Designing an antibody Fv against a bacterial cytoplasmic protein

An arginine near the C terminus of the target, a bacterial cytoplasmic protein, lies where the two chains of the starting antibody meet. It pairs with a heavy-chain glutamate and rests against aromatic rings from both chains. The site around it consists mostly of strands rich in charged residues, along with a stretch of helix.

Target sequence: MNYRLQIHRDGAHWGHFDCSGPDALQRMDAIAAQLPADQGFQLKRQKGVGEERILSSNADGLRVLASQIQYRDI

Starting Fv: VH: EVQLVQSGAEVKKPGSSVKVSCKASGYTFRSYAISWVRQAPGQGLEWMGEIYPYSGSQYYAQKFQGRVTITADESTSTAYMELSSLRSEDTAVYYCAREGDTPSPLEYWGQGTLVTVSS VL: NFMLTQPHSVSESPGKTVTISCTRSSGSINTFYVQWYQQRPGSAPTTVIYRDDERPSGVPDRFSGSIDSSSNSASLTISGLKTEDEADYYCQSFDTSSFEVVFGGGTKLTVL

Structure prediction before any mutation:
Amino acid sequence: MNYRLQIHRDGAHWGHFDCSGPDALQRMDAIAAQLPADQGFQLKRQKGVGEERILSSNADGLRVLASQIQYRDI
Amino acid sequence: EVQLVQSGAEVKKPGSSVKVSCKASGYTFRSYAISWVRQAPGQGLEWMGEIYPYSGSQYYAQKFQGRVTITADESTSTAYMELSSLRSEDTAVYYCAREGDTPSPLEYWGQGTLVTVSS
Amino acid sequence: NFMLTQPHSVSESPGKTVTISCTRSSGSINTFYVQWYQQRPGSAPTTVIYRDDERPSGVPDRFSGSIDSSSNSASLTISGLKTEDEADYYCQSFDTSSFEVVFGGGTKLTVL
């Protein structure tokens, strides 16, 4: 499971926090709880829905060279 | 153990609506998306839409937009699919399915609910 | 909006190997993981492959999945065919632009 928390403060994009693994949702919520709206934070929760992959094949089989998680708003 | 138990078979007239239930057990209900998939007799699988109970976010296949409503009740751990303006071509087995822990959108399936639409 | 194309049917003898193809019509097969489902008559589908090539617990290792980026396709390979493998098989991917789950048309496997 992959989750992403997009973080804005006072309209400025600060960055994002990525969580993976079986506890990812709970970890995302724990971080979000430290970023309250009354201190100017605007948060957007996202869930990983795919993985774009760049692949290479050779005599030993298929190899993943690069990957990027695709997120959607939840 | 993850289980999805669906409501029983239904016979409906054209123009009516049907609401199928899917009771989930064995996991934290709010944390996983539930999809609805149908299969007409002798035909393939057709995804209708999903709900993510954590946020209430819903996504519908364009074919069903405006006719299908998917809801979830956290207090009973139950998802619902309602299909309106029924036609004979809506005769199908309707499945609920829960996403997996990996990016696997349909890992656990209910037993299916036959909905027959006839005059 | 893309389609996943599978052969309508395949057949092979017990003990042999069969490969079922799943070709994506537009956009890259690499955009989302491909799952494979087995559906026996009168039953709900069950997963035999997820994340392109991984097997759920309880699925025999004679089931394998692969991706061929050059032909824009996924494949399910079943070796050592048994009569119990006779079923319908569906590939499935996801359209990230429309947020829709996309199934292949299904393949009936007959074990003769």

All structures and binding outcomes here are computed predictions, and none comes from an assay. HC and LC mark the antibody's heavy and light chains, and residues without either label belong to the target. Numbering runs sequentially along each chain rather than following an antibody scheme. Each design is built from and compared with the working design, the best one so far.

1. With HC S55L and HC Y59Q, the Fv is expected to be a weaker binder. In the starting CDR-H2, the serine touches I74, while the tyrosine lies against R72 and hydrogen bonds to the backbone of D73. The variant cannot be placed reliably, so its contacts are unknown. Losing the tyrosine is a plausible cost, though the leucine may also contribute. Neither substitution is kept.

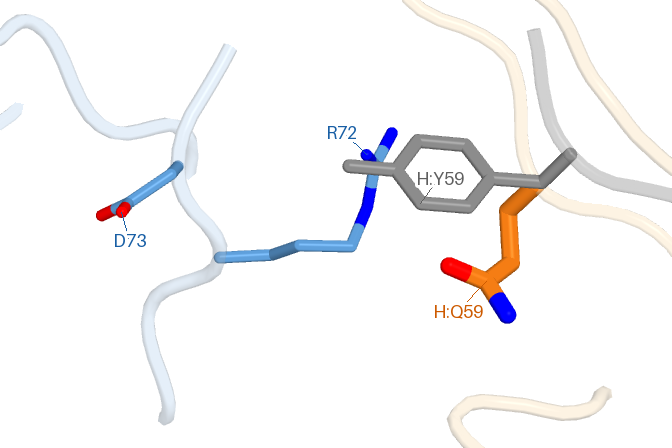
HC Y59Q beside target R72 and D73, with the old side chain in gray, the new one in orange and target residues in blue. In every panel, a dashed line is a polar contact in that particular model; some don't hold up in repeat predictions, and the text doesn't count them.

2. HC S57T and LC F32Y leave predicted binding about the same. The threonine touches I74 just as the serine does, and the CDR-L1 ring trades contact with G50 for contact with Q70. Both substitutions are conservative, adding only a methyl or a hydroxyl group, which may be why they are tolerated. The starting Fv remains the working design.

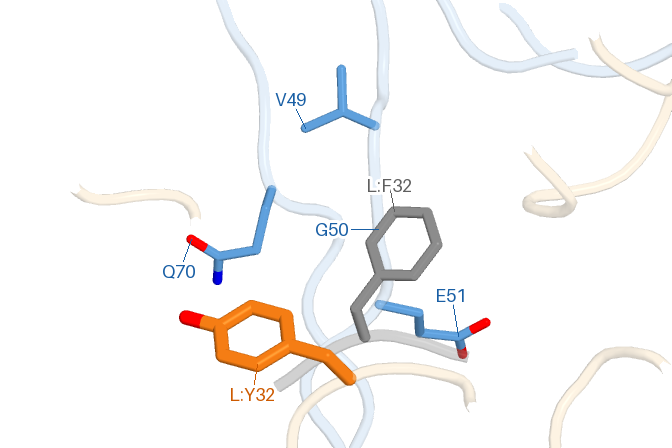
LC F32Y with target V49, G50, E51 and Q70.

3. Combining HC Y52G with LC D52P is predicted to diminish binding greatly. Beforehand, HC Y52 rests on K47 and I74, and LC D52 forms a salt bridge with R53. No dependable arrangement emerges for the variant. Glycine cannot replace a ring, proline carries no charge, and either can alter a loop's shape, so both are suspects. The pair is discarded.

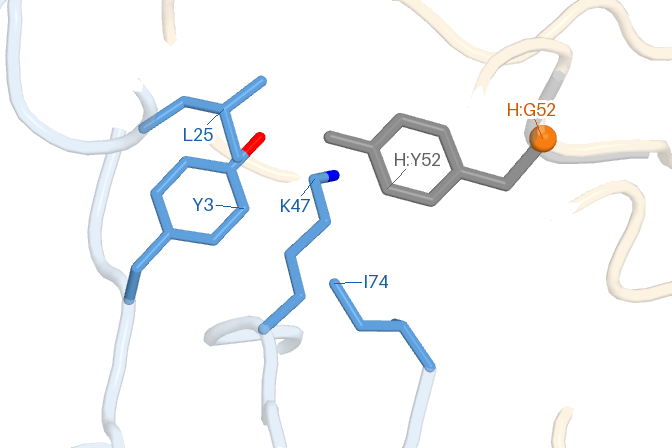
HC Y52G, with the variant laid onto the earlier design's pose, near target Y3, L25, K47 and I74.

4. After HC Y54P and HC Y59E, the modelled interface deteriorates. HC Y54 normally spans helix and strands, touching L25 and I74 and hydrogen bonding to D29 and R45, while HC Y59 engages R72 and D73. The new complex is too uncertain to read. Removing these rings probably sacrifices both packing and hydrogen bonding, and the working design stands.

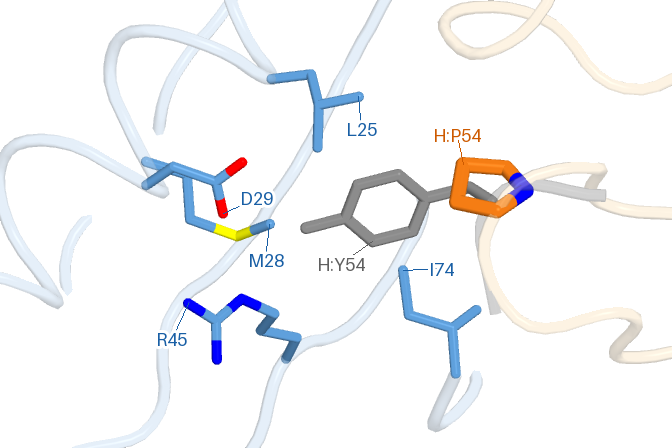
HC Y54P with target L25, M28, D29, R45 and I74.

5. LC N30G and LC T31R are together predicted to boost binding. The glycine gives up the asparagine's contact with L55 but retains its backbone hydrogen bond to R53. Where the threonine only grazes E51 and E52, the arginine lies against E52 and forms a salt bridge with it, and its backbone hydrogen bonds to that of R53. LC F32 loses contact with G50. CDR-L1 appears to fit the target strand better, although this design cannot show which substitution is responsible. Both are carried forward.

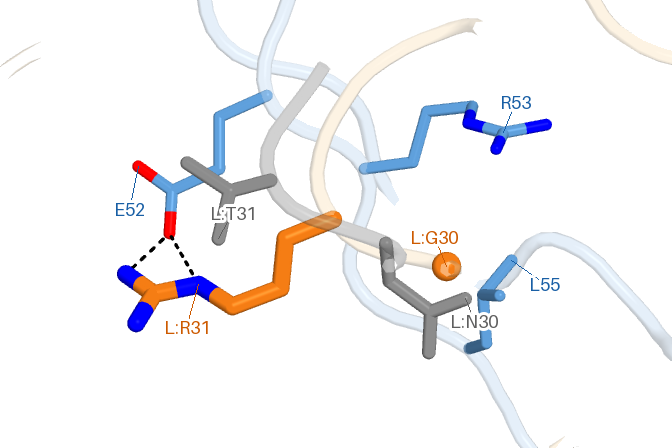
LC T31R and LC N30G, with the old binder laid onto the new pose, beside target E52, R53 and L55.

6. With HC Y32V and HC G100L, the modelled interaction gets weaker. Valine still touches M1, as the tyrosine does, and leucine makes as little contact with M1 as glycine. Hydrogen bonds even appear from HC S31 to Y3, HC D101 to M1 and HC T102 to K47. The contacts do not explain the loss, and both substitutions are dropped.

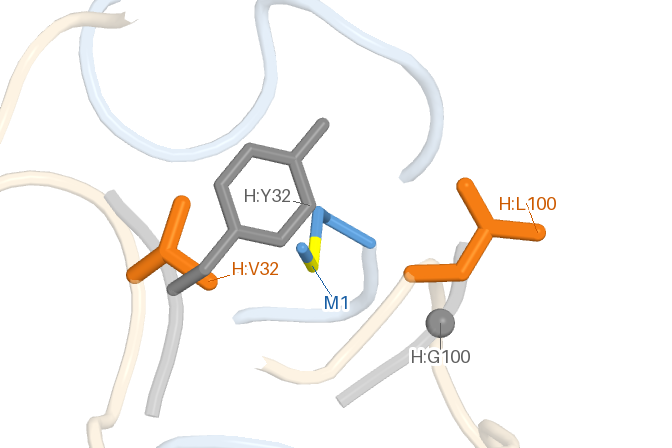
HC Y32V and HC G100L near target M1.

7. HC Y52D paired with LC R51N is expected to reduce affinity. The short aspartate hardly reaches K47 and I74, which the tyrosine covers, so an acid near a lysine does not guarantee a salt bridge. In CDR-L2, the arginine's salt bridge with E51 disappears, and the asparagine finds no lasting partner. Either loss could matter, and neither substitution is retained.

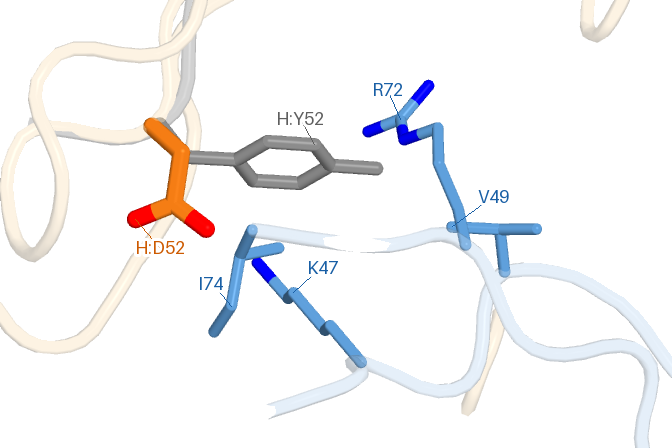
HC Y52D with target K47, V49, R72 and I74.

8. LC F99K alone makes the modelled interaction stronger. The CDR-L3 phenylalanine lies against V49 and R72, with a hydrogen bond from its backbone to R72. Lysine keeps that bond and exchanges the ring's packing for a hydrogen bond to the backbone of Y71. A flexible, nonaromatic side chain may fit this stretch of strand more easily than a rigid ring. LC K99 joins the working design.

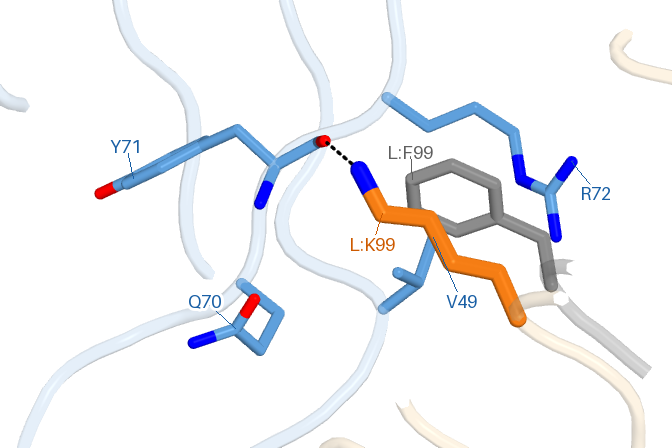
LC F99K with target V49, Q70, Y71 and R72.

9. With HC S31D and LC T96G, the modelled interface improves. The CDR-H1 serine only brushes the target, whereas aspartate settles against L25 and hydrogen bonds to Q26, whose amide is a natural partner for a carboxylate. LC position 96 has marginal contact with Q70 before and after, but nearby LC F94 now reaches that residue. The gain could come from the helix contact, a more pliable CDR-L3, or both. The two substitutions are kept.

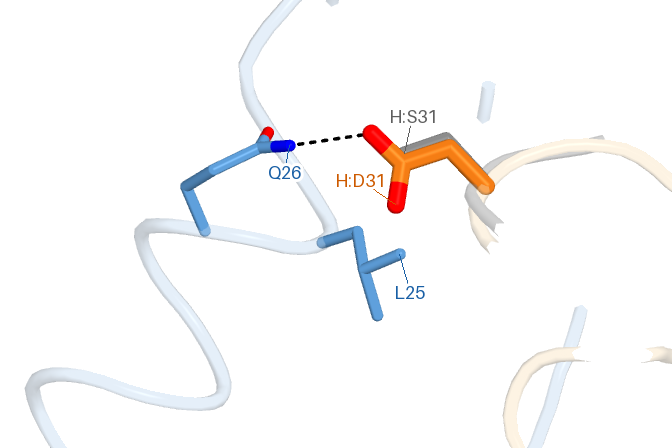
HC S31D beside target L25 and Q26.

10. The reversion LC R31T leaves expected affinity essentially unchanged. Threonine loses the salt bridge but still touches E52 and pairs its backbone with that of R53. Elsewhere, HC S55 meets I74, LC F32 meets G50, and LC F94 leaves Q70. The salt bridge therefore seems dispensable, which suggests that the gain in design 5 owes more to the glycine and the backbone pairing. The working design keeps LC R31.

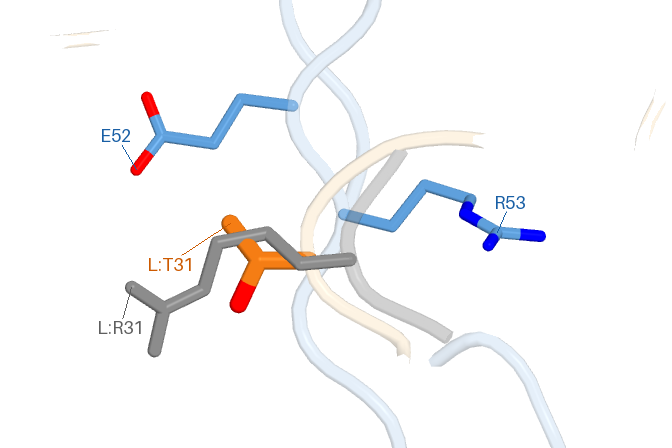
LC R31T beside target E52 and R53.

11. With LC R31S and LC K99L, the modelled interaction holds about steady. Serine lets go of E52 while preserving the backbone bond to R53. In the current working design, LC K99 lies along V49, Y71 and R72. Leucine loses Y71 but keeps the others, including the backbone hydrogen bond to R72. Positive charge appears unnecessary at either position, though the pair offers no advantage and is not adopted.

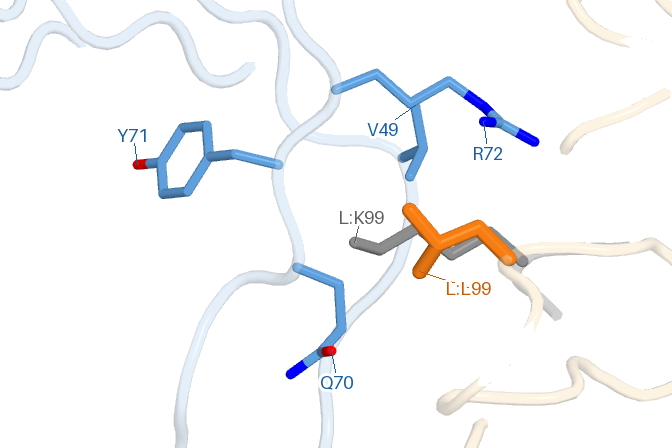
LC K99L with target V49, Q70, Y71 and R72.

12. HC Y54R by itself is predicted to diminish binding. Arginine touches L25 and forms a salt bridge with D29, but gives up the tyrosine's contacts with R45 and I74. HC D31 also loses its bond to Q26, HC Y52 trades packing against R72 for a hydrogen bond to Y3, and HC S55 reaches I74. A neutral ring with a hydroxyl probably suits this mix of acidic, basic and nonpolar neighbours better than a positive charge does. The tyrosine stays.

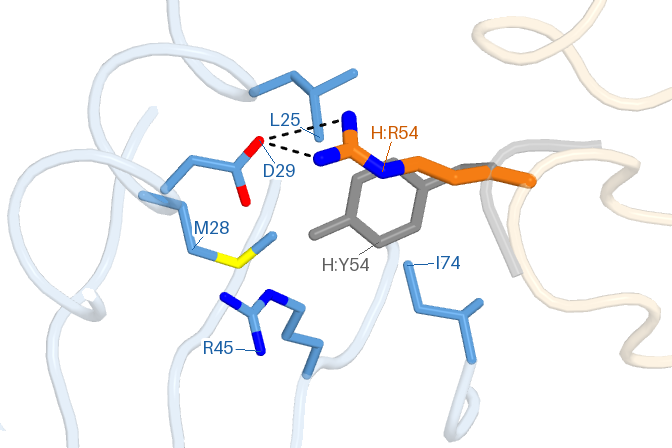
HC Y54R with target L25, M28, D29, R45 and I74.

13. A design carrying HC G100R and LC G96D is expected to be a weaker binder. The arginine, like the glycine before it, scarcely meets M1. The aspartate replaces a glycine that skims Q70 and brings negative charge close to E52, while LC R31 loses its packing against E52. Repulsion is a reasonable explanation, but a bulky residue in CDR-H3 may carry its own cost. Both substitutions are set aside.

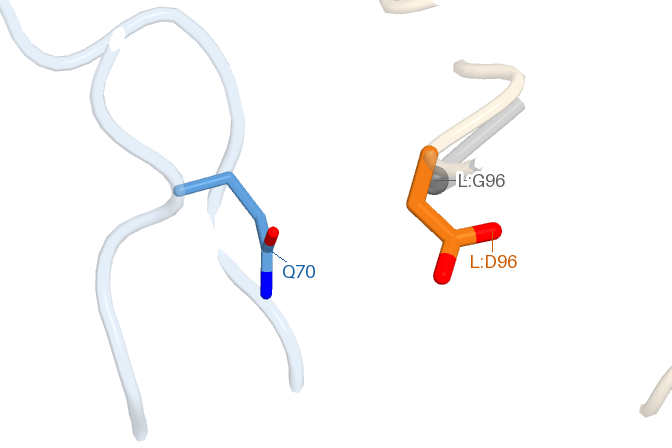
LC G96D near target Q70.

14. LC F94V and LC K99Y together make the modelled interaction weaker. The phenylalanine covers V49, G50 and Q70, whereas the smaller valine makes no persistent contact. The new tyrosine touches V49 and hydrogen bonds to Q70, but lacks the lysine's contacts with Y71 and R72, including the backbone bond. LC F32 also leaves Q70. New contacts from HC Y52 to R72 and HC S55 to I74 apparently fail to compensate, and the working design is unchanged.

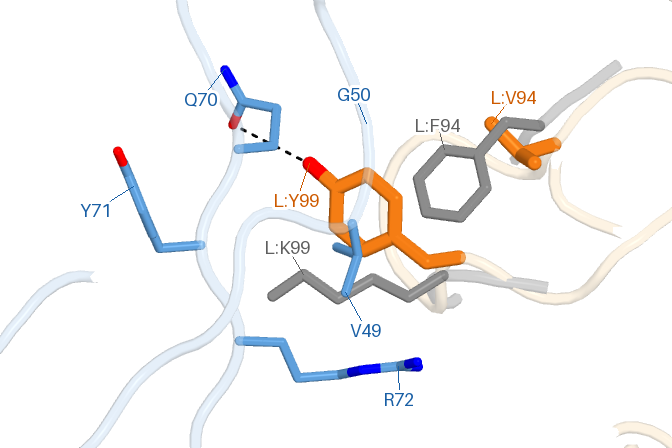
LC K99Y and LC F94V with target V49, G50, Q70, Y71 and R72.

15. HC Y59E with LC D52L is expected to reduce affinity sharply. The tyrosine's hold on R72 and D73 and the aspartate's salt bridge with R53 vanish, and neither replacement engages the target steadily. Hydrogen bonds from HC D31 to Q26, LC G30 to R53 and LC K99 to R72 go as well. Removing an anchor from each chain seems to loosen the wider interface, and the pair is rejected.

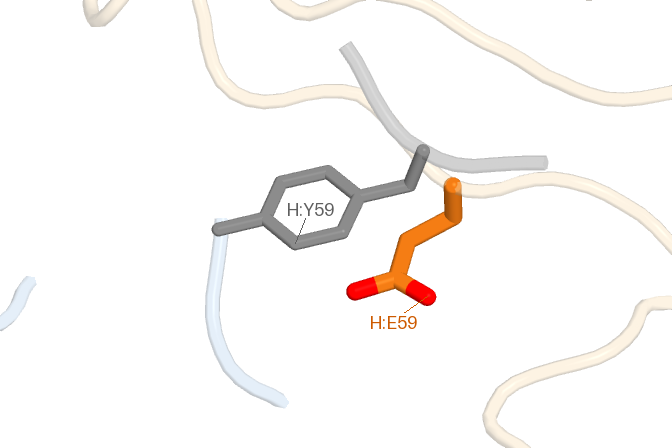
HC Y59E, with the old binder laid onto the new pose and no target residue near enough to draw.

16. LC R31Y makes little difference to predicted binding. Tyrosine gives up the arginine's packing and salt bridge with E52, yet the backbone pairing with R53 persists. LC F94 leaves Q70, while HC S55 gains contact with I74, LC F32 with G50, and LC S69 with target S57. Arginine, threonine, serine and tyrosine thus fare similarly here, probably because the backbone supplies the useful contact. The substitution is not kept.

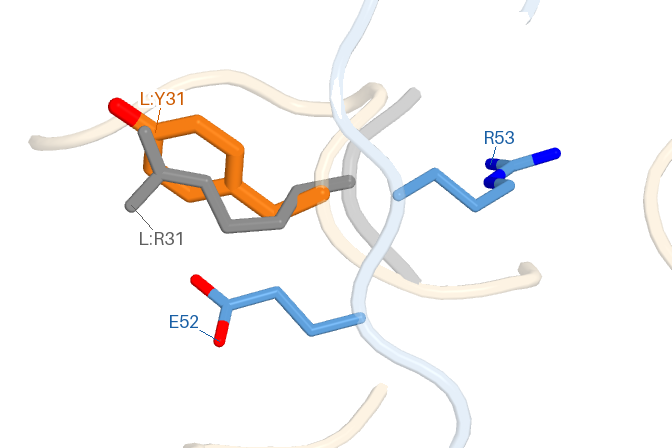
LC R31Y beside target E52 and R53.

The best overall is design 9, which carries HC S31D together with LC N30G, LC T31R, LC T96G and LC F99K. It is expected to be a much stronger binder than the starting Fv, and its interface is predicted with moderate confidence.

Final Fv: VH: EVQLVQSGAEVKKPGSSVKVSCKASGYTFRDYAISWVRQAPGQGLEWMGEIYPYSGSQYYAQKFQGRVTITADESTSTAYMELSSLRSEDTAVYYCAREGDTPSPLEYWGQGTLVTVSS VL: NFMLTQPHSVSESPGKTVTISCTRSSGSIGRFYVQWYQQRPGSAPTTVIYRDDERPSGVPDRFSGSIDSSSNSASLTISGLKTEDEADYYCQSFDGSSKEVVFGGGTKLTVL

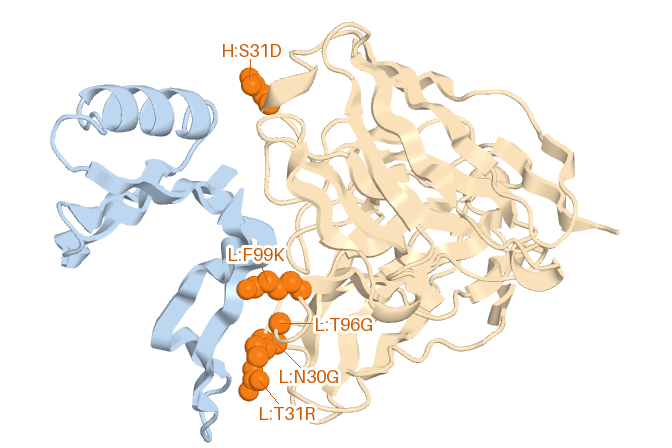
The whole final complex, with the target in pale blue, the binder in pale orange and side chains that differ from the start as orange spheres.

On the heavy chain, the predictions favor tyrosines in CDR-H2. The clearest case is HC Y54, which links L25 and D29 in the helix with R45 and I74. HC Y52 and HC Y59 cover K47 and the target's C terminus, although the evidence for them comes from paired substitutions. The favored design also matches target charges, with HC E50 facing R72, HC E99 facing K47, LC R51 facing E51 and LC D52 facing R53. The first two are untested, while both of the largest predicted losses include removal of LC D52.

On the light chain, the predictions favor backbone hydrogen bonds to the target's strands. That means glycine at LC 30 beside a tolerant LC 31, and a nonaromatic side chain such as lysine or leucine at LC 99. They also favor keeping the ring at LC 94 and combining glycine at LC 96 with aspartate at HC 31. They argue against trading HC Y54 for arginine and, less certainly, against an acid at LC 96 near E52, bulk at HC 100, or stripping the other CDR-H2 rings and the CDR-L2 charges.